# Nanobody design against an archaeal iron-sulfur cluster assembly accessory protein

Target sequence: MGKKMNNIITLTPKAVEKAKSFSEKRGGYVKFGIRKGGCSGYMYDIGFAKEVSEGDALVRQDGAEVVVPSGAKEFLRGSTIDYQDSLMGAGFRIQNPNVTKSCKCGHSVK

Starting nanobody, numbered sequentially along the chain: QVQLQESGGGLVQPGGSLRLSCAASGTTDSILLMGWYRQAPGKERELVASIFSNGNTYYAESVEGRFTISRDNVKNTLYLQMNSLKPEDTAMYYCRDFLDDSWGQGTQVTVSS

In silico complex, binder last:
Amino acid sequence: MGKKMNNIITLTPKAVEKAKSFSEKRGGYVKFGIRKGGCSGYMYDIGFAKEVSEGDALVRQDGAEVVVPSGAKEFLRGSTIDYQDSLMGAGFRIQNPNVTKSCKCGHSVK
Amino acid sequence: QVQLQESGGGLVQPGGSLRLSCAASGTTDSILLMGWYRQAPGKERELVASIFSNGNTYYAESVEGRFTISRDNVKNTLYLQMNSLKPEDTAMYYCRDFLDDSWGQGTQVTVSS
């Protein structure tokens, strides 16, 4: 994976399909962010953005378009976004190779 | 909550070297990602390099191969070794804790004959 600005993160095929579905139904973009909090010091902030703000990255992959806020770009760089659809729950999952320990508490939407 | 203080800047000739330091204090238990930014006169602040607590690094293309970022997790200190300096490296250099969104006051690096 090179250092391409428009490929900060990589989506699995399932994540691509779900991101496209949410965008078609709601207009806009799934947003993958980060904020301070949680037991390991951070929480993933997965939400929805109607427009791309200045400084944010718009990631395009296989017809999906998703947003990474400017404050999250460097923290999420190199992450893989998957989507879980099981009886345990449904939602996006962020796999960040740059952190070896997390509280897993940042998987919820919003 | 995290306070950052840079040092090590100065005037150096092209081809020279400098080592910047950034001391972190305050609530430093969970500093997961730190980095160096720079801002040249009349330009926007840009990322130079970043490093995670596990040692993984990222470099801007303009400095890769010449600059080395490192951190001492015991001292909570971030370093930037700058080699083969060029006039275009002239800038105010800032230390950042990304998740706390904390910045230092900056240290000036001037590369000029």

Every structure and outcome described here was computed, and none was measured.

Trial 1. The binder edits Leu33Phe in CDR1 and Phe52Ile and Tyr58Met in CDR2 ranked far lower than the starting design. No reliable pose emerged. Originally, Leu33 had packed on the target's helix at Glu74 and Phe75, Phe52 on target Phe75, Asn98 and Val99, and Tyr58 on target Arg77. Adding one ring and removing two may have spoiled this fit.

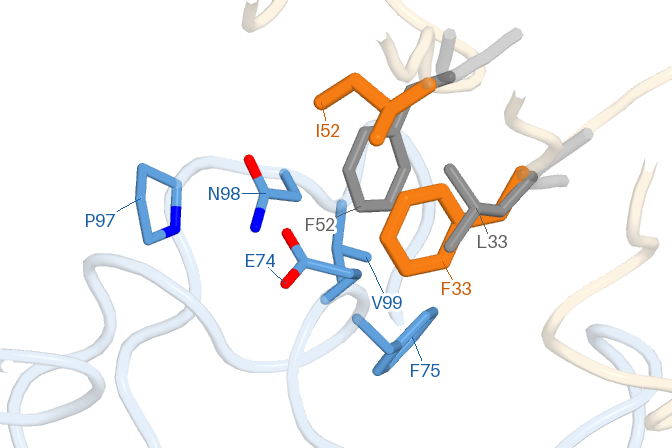
Phe52Ile and Leu33Phe with target Glu74, Phe75, Asn98 and Val99, showing old side chains in gray, new ones in orange and target residues in blue. Dashes in these pictures mark polar contacts in a single prediction; only those that persist from model to model count as bonds in the text.

Trial 2. Asn56Asp in CDR2, with Phe98Ile and Asp100Gln in CDR3, ranked lower, and its placement was uncertain. In the parent, binder Asn56 had hydrogen-bonded to target Asn98, binder Phe98 had rested on target Glu74, and Asp100 had formed a salt bridge with target Lys36. The edits removed a hydrogen-bond donor, a ring and the bridging charge, any of which could have mattered.

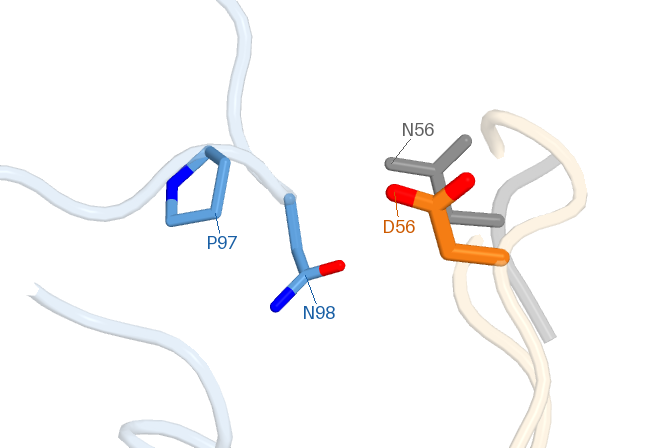
Asn56Asp beside target Pro97 and Asn98.

Trial 3. With Leu32Ile in CDR1 and Thr57Ala in CDR2, the design ranked higher and became the parent. Ile32 kept leucine's packing on target Tyr42 and Phe75 and also reached target Gly41. Binder position 57 had no steady contact before or after. Isoleucine branches nearer the backbone and may have fitted this aromatic patch better, though neither edit was tested alone.

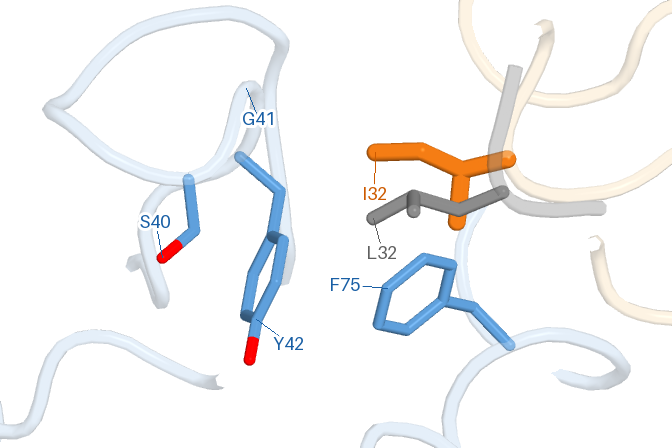
Leu32Ile with target Gly41, Tyr42 and Phe75.

Trial 4. Phe52Tyr, Asn56Tyr and Tyr58Glu, all in CDR2, ranked far lower. The prediction gave no dependable pose. The parent's Asn56 had hydrogen-bonded to target Asn98 and the backbone of target Pro97, a role that bulky tyrosine might fill poorly. Glutamate at binder position 58 could in principle pair with target Arg77, but it did not rescue this combination.

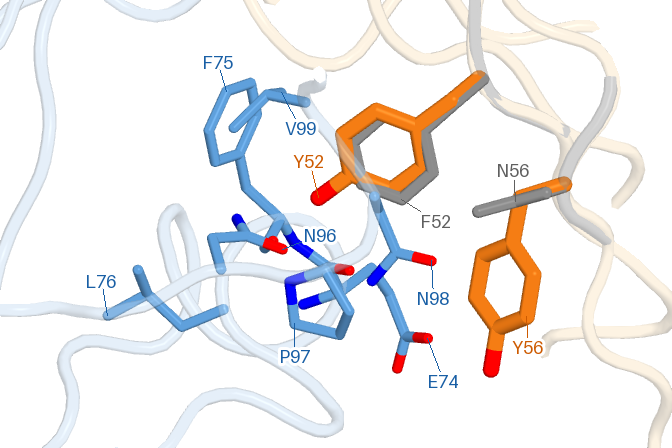
Phe52Tyr and Asn56Tyr, laid onto the earlier design's pose, with target Phe75, Pro97, Asn98 and Val99.

Trial 5. Combining Ile32Val and Leu33Val in CDR1 with Leu99Phe in CDR3 gave a design that ranked lower. Val32 traded target Gly41 for Lys110, and Val33 kept target Phe75 but lost Glu74. The parent's Leu99 had packed on target Ile34 and Phe75, whereas Phe99 lay along target Ile34, Arg35, Lys36 and Tyr42. Binder Ser30 gained a backbone hydrogen bond to target Tyr42. Reduced coverage of the target's helix may have outweighed these additions.

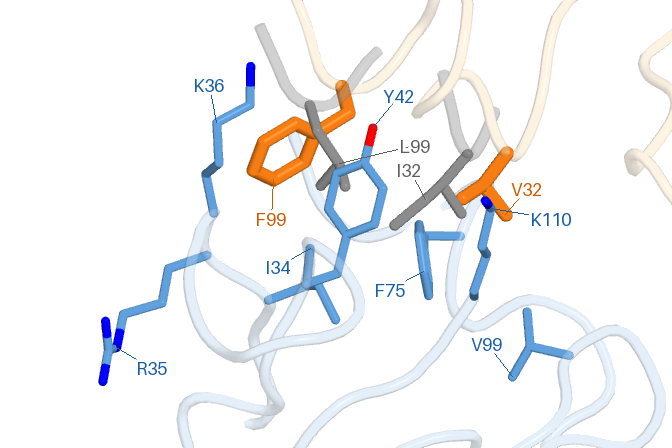
Leu99Phe and Ile32Val with target Ile34, Lys36, Tyr42, Phe75 and Lys110.

Trial 6. Ile32Tyr, Phe52Thr and Phe98His together ranked far lower. The variant could not be placed with confidence. All three edits put polar groups where nonpolar binder side chains had met the target's helix, Ile32 and Phe52 at Phe75 and Phe98 at Glu74, which plausibly disrupted the packing.

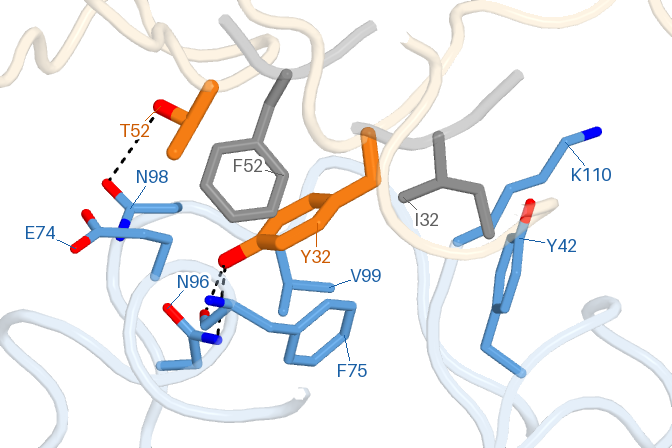
Ile32Tyr and Phe52Thr with target Tyr42, Phe75, Asn98 and Val99.

Trial 7. The pair Leu33Val and Tyr58Leu ranked far below the parent, with no trustworthy pose. Valine offered less reach toward target Glu74 and Phe75, as trial 5 had suggested. Leucine lacked the flat ring that tyrosine had laid against target Arg77. Either change could have been responsible.

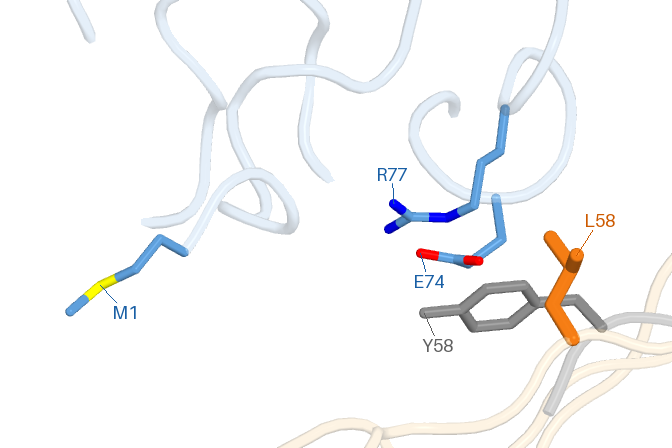
Tyr58Leu near target Glu74 and Arg77.

Trial 8. Tyr58Val with Asp100Phe ranked far lower, leaving the binding mode unresolved. Valine may have been too short to pack on target Arg77, and phenylalanine could not supply the negative charge that binder Asp100 had offered target Lys36.

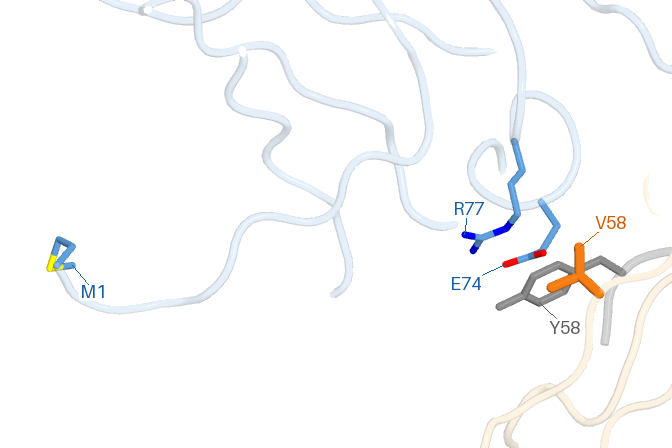
Tyr58Val with target Glu74 and Arg77.

Trial 9. A variant carrying Phe52Ser and Asn54Leu in CDR2 ranked far lower. Its pose shifted, and Ser52 touched only target Asn98, losing Phe75 and Val99. Leu54 packed on target Asn98, Val99 and Thr100, but lacked asparagine's hydrogen bond to the backbone of target Asn98. Binder Leu99 also came away from target Ile34 and Phe75, suggesting that these CDR2 residues had helped seat CDR3.

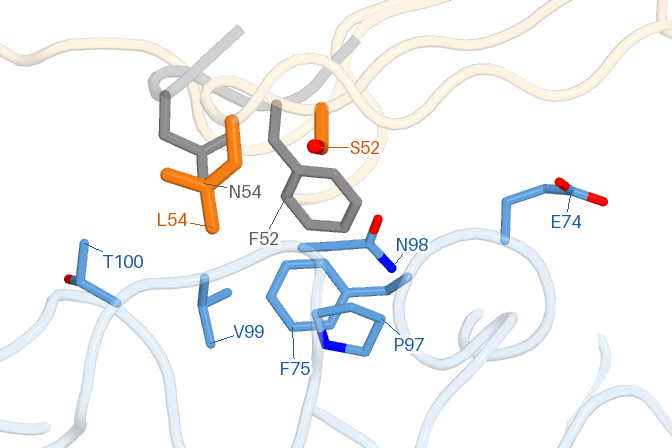
Asn54Leu and Phe52Ser with target Phe75, Asn98, Val99 and Thr100.

Trial 10. Asn54His and Tyr58Leu ranked far lower as a pair, and no clear pose was found. Histidine can donate a hydrogen bond, but its ring may not have reached the backbone of target Asn98 as binder Asn54 had. Leucine again replaced the ring beside target Arg77, so the cause remained ambiguous.

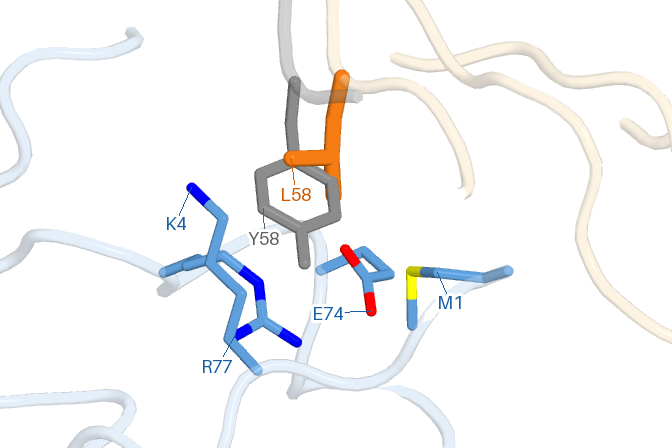
Tyr58Leu alongside target Glu74 and Arg77.

Trial 11. With Phe52Leu and Tyr58Arg, the design ranked far lower and had no reliable placement. Leucine preserved the nonpolar character of binder position 52, but may have been too small to span target Phe75, Asn98 and Val99. The effect of arginine opposite target Arg77 could not be separated here.

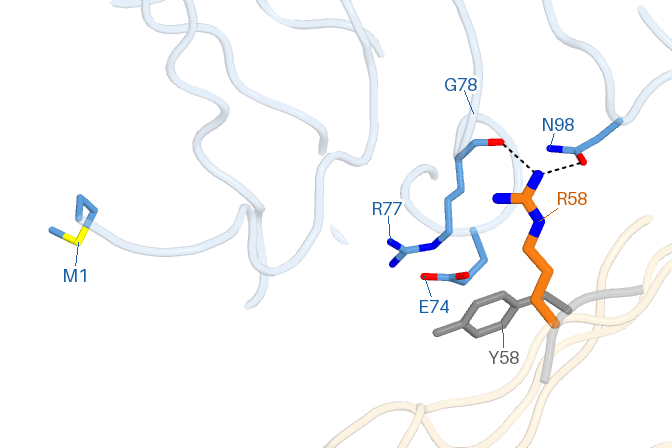
Tyr58Arg with target Glu74, Arg77 and Asn98.

Trial 12. Asn56Arg and Tyr58Arg ranked about level with the parent, which was retained. In a shifted pose, Arg56 packed on and hydrogen-bonded to target Asn98, without asparagine's bond to the backbone of target Pro97. Binder Arg58 packed on target Arg77 despite their like charges, while binder Leu99 lost target Ile34. Arginine's flat guanidinium group can stack much like a ring, which may explain this tolerance. The result also pointed toward Phe52Leu as the likelier problem in trial 11.

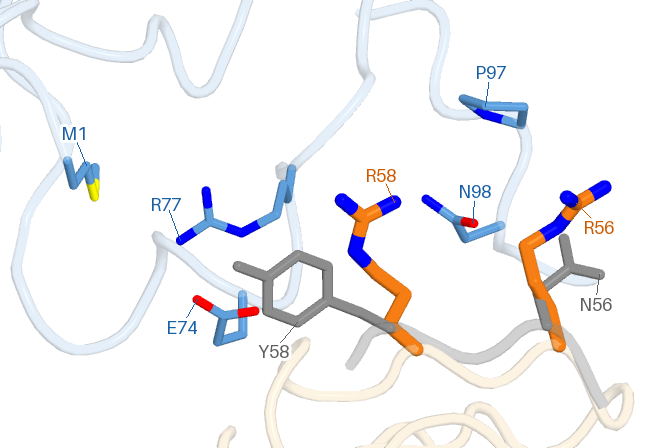
Tyr58Arg and Asn56Arg with target Arg77, Pro97 and Asn98.

Trial 13. Leu33Pro, Phe52Met and Asn54Ile ranked far lower, yielding no dependable pose. Proline may have distorted CDR1 where it met the target's helix. Methionine removed the ring against target Phe75, and isoleucine's side chain could not hydrogen-bond to the backbone of target Asn98.

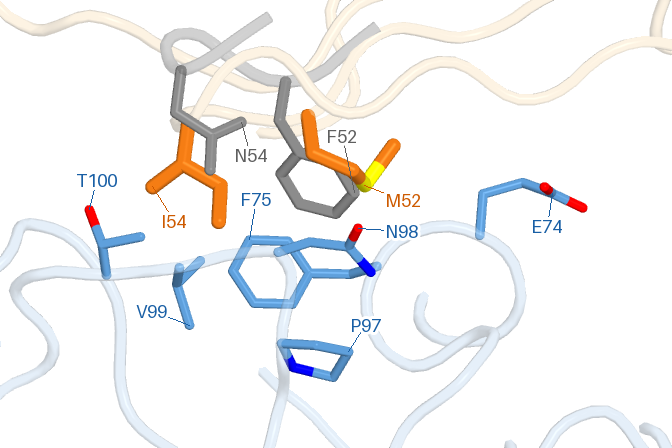
Asn54Ile and Phe52Met, laid onto the earlier design's pose, with target Phe75, Asn98 and Val99.

Trial 14. The combination of Phe52Tyr, Tyr58Pro and Leu99Trp ranked far lower. Its position on the target was uncertain. Tryptophan may have crowded the space Leu99 had occupied by target Ile34 and Phe75. The added hydroxyl at binder position 52, or a backbone-constraining proline opposite target Arg77, could also have contributed.

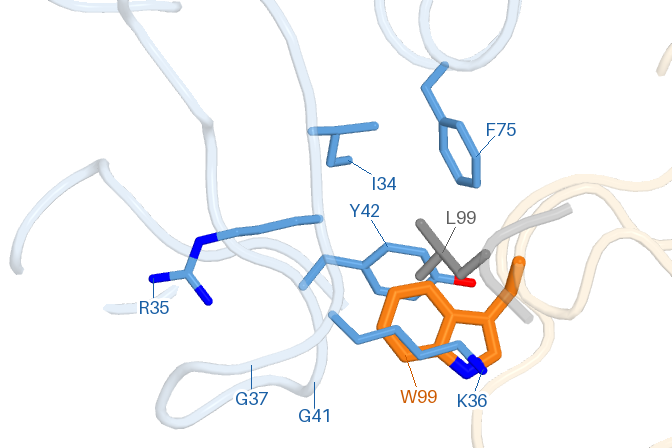
Leu99Trp with target Ile34, Lys36, Tyr42 and Phe75.

Trial 15. Tyr58His with Leu99Tyr ranked lower. The pose moved, although His58 still packed on target Arg77. Tyr99 lay on target Lys36 and Tyr42, abandoning leucine's partners, target Ile34 and Phe75. As in trial 5, a ring at binder position 99 went with loss of its contact to target Phe75, suggesting that leucine's shape suited the site better.

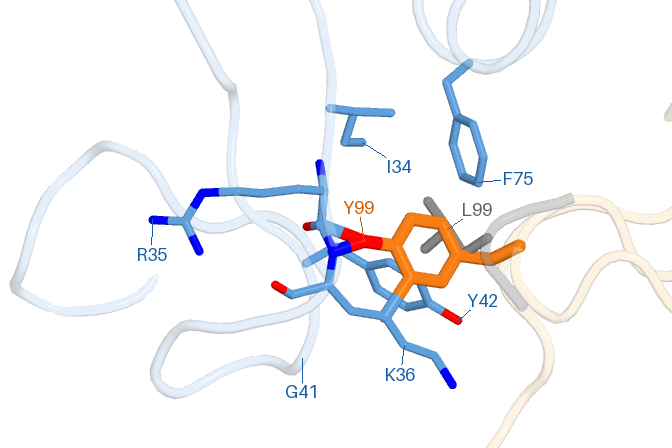
Leu99Tyr with target Ile34, Lys36, Tyr42 and Phe75.

Trial 16. Ile32Met and Phe98Asn together ranked far lower, with no convincing pose. Flexible methionine may have fitted target Gly41, Tyr42 and Phe75 less snugly than isoleucine. Asparagine at binder position 98 offered much less surface to pack on target Glu74.

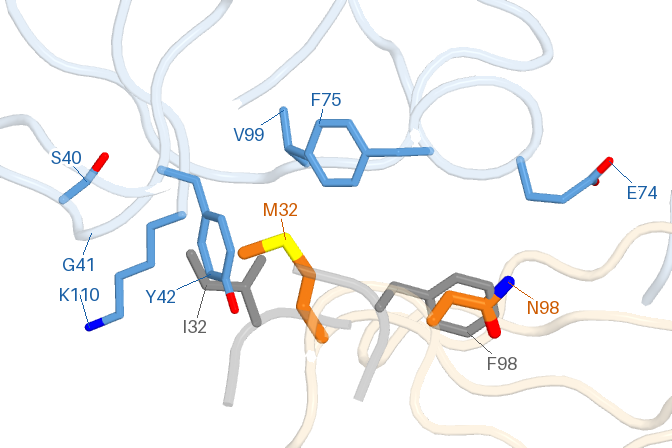
Ile32Met and Phe98Asn with target Gly41, Tyr42, Glu74 and Phe75.

Trial 17. Asp29Ala and Ile31Leu in CDR1, together with Tyr58Arg, ranked higher, and all three were carried forward. The pose shifted. Ala29 grazed target Gly41, where aspartate had made no steady contact, and binder position 31 still had none. Arg58 took over tyrosine's packing on target Arg77, and binder Ser30 came to rest on target Lys36. Binder Leu99 now touched target Arg35, Lys36 and Tyr42 as well as Ile34 and Phe75. The gain may have come from this reseating, but no single edit could be credited.

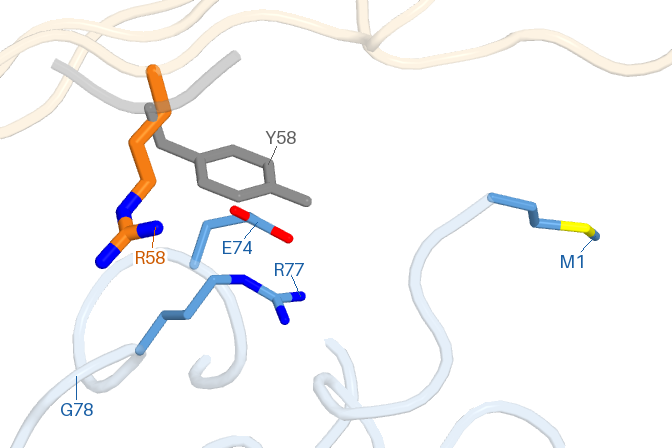
Tyr58Arg near target Glu74 and Arg77.

Trial 18. Phe52Trp and Leu99Ile ranked lower than the new parent. Trp52 kept target Phe75 and Asn98 but lost Val99. Ile99 kept target Lys36, Tyr42 and Phe75 but lost Ile34 and Arg35. Binder Ser30 left target Lys36, and binder Ile32 left target Gly41. Arg58 gained a salt bridge with target Glu74, which apparently did not offset the thinner packing.

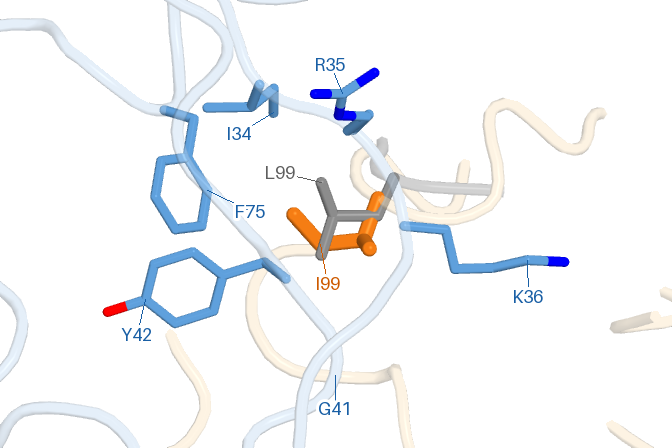
Leu99Ile with target Ile34, Arg35, Lys36, Tyr42 and Phe75.

The best design came from trial 17 and carried Asp29Ala, Ile31Leu, Leu32Ile, Thr57Ala and Tyr58Arg. It ranked far higher than the start, with moderate confidence in its predicted interface.

Final sequence: QVQLQESGGGLVQPGGSLRLSCAASGTTASLILMGWYRQAPGKERELVASIFSNGNARYAESVEGRFTISRDNVKNTLYLQMNSLKPEDTAMYYCRDFLDDSWGQGTQVTVSS

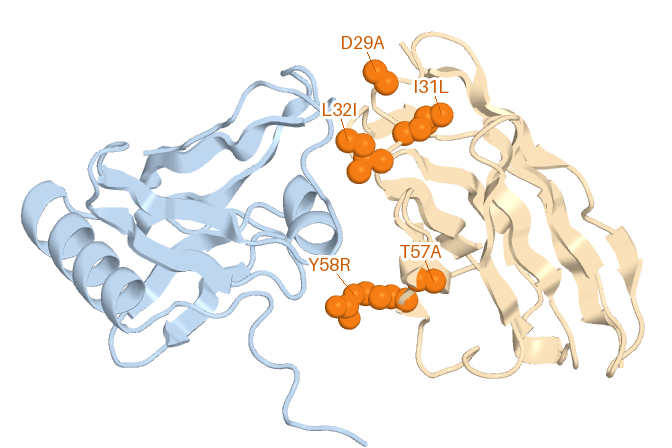
The whole final complex, with the target in pale blue, the binder in pale orange and side chains that differ from the start as orange spheres.

The predictions favored a nonpolar cluster around target Phe75, made of binder Ile32, Leu33, Phe52 and Leu99. Ile32 also covered target Gly41 and Tyr42, and Leu99 reached the target strand from Ile34 to Lys36. Binder Leu33, Phe98 and framework Leu47 packed on target Glu74. Around this cluster, the favored side chains were asparagines at binder positions 54 and 56 to hydrogen-bond with target Asn98, Asp100 to pair with target Lys36, and a flat-ended residue at binder position 58, tyrosine or arginine, against target Arg77.

Because edits always came in groups, the preferences at individual positions remain inferences. The predictions argued against replacing binder Phe52, Asn54 or Phe98, shortening Leu33, putting a ring or isoleucine at position 99, removing the charge at position 100, or placing an aliphatic or acidic residue at position 58. They favored keeping the cluster intact, with conservative changes such as Leu32Ile and edits at its margins.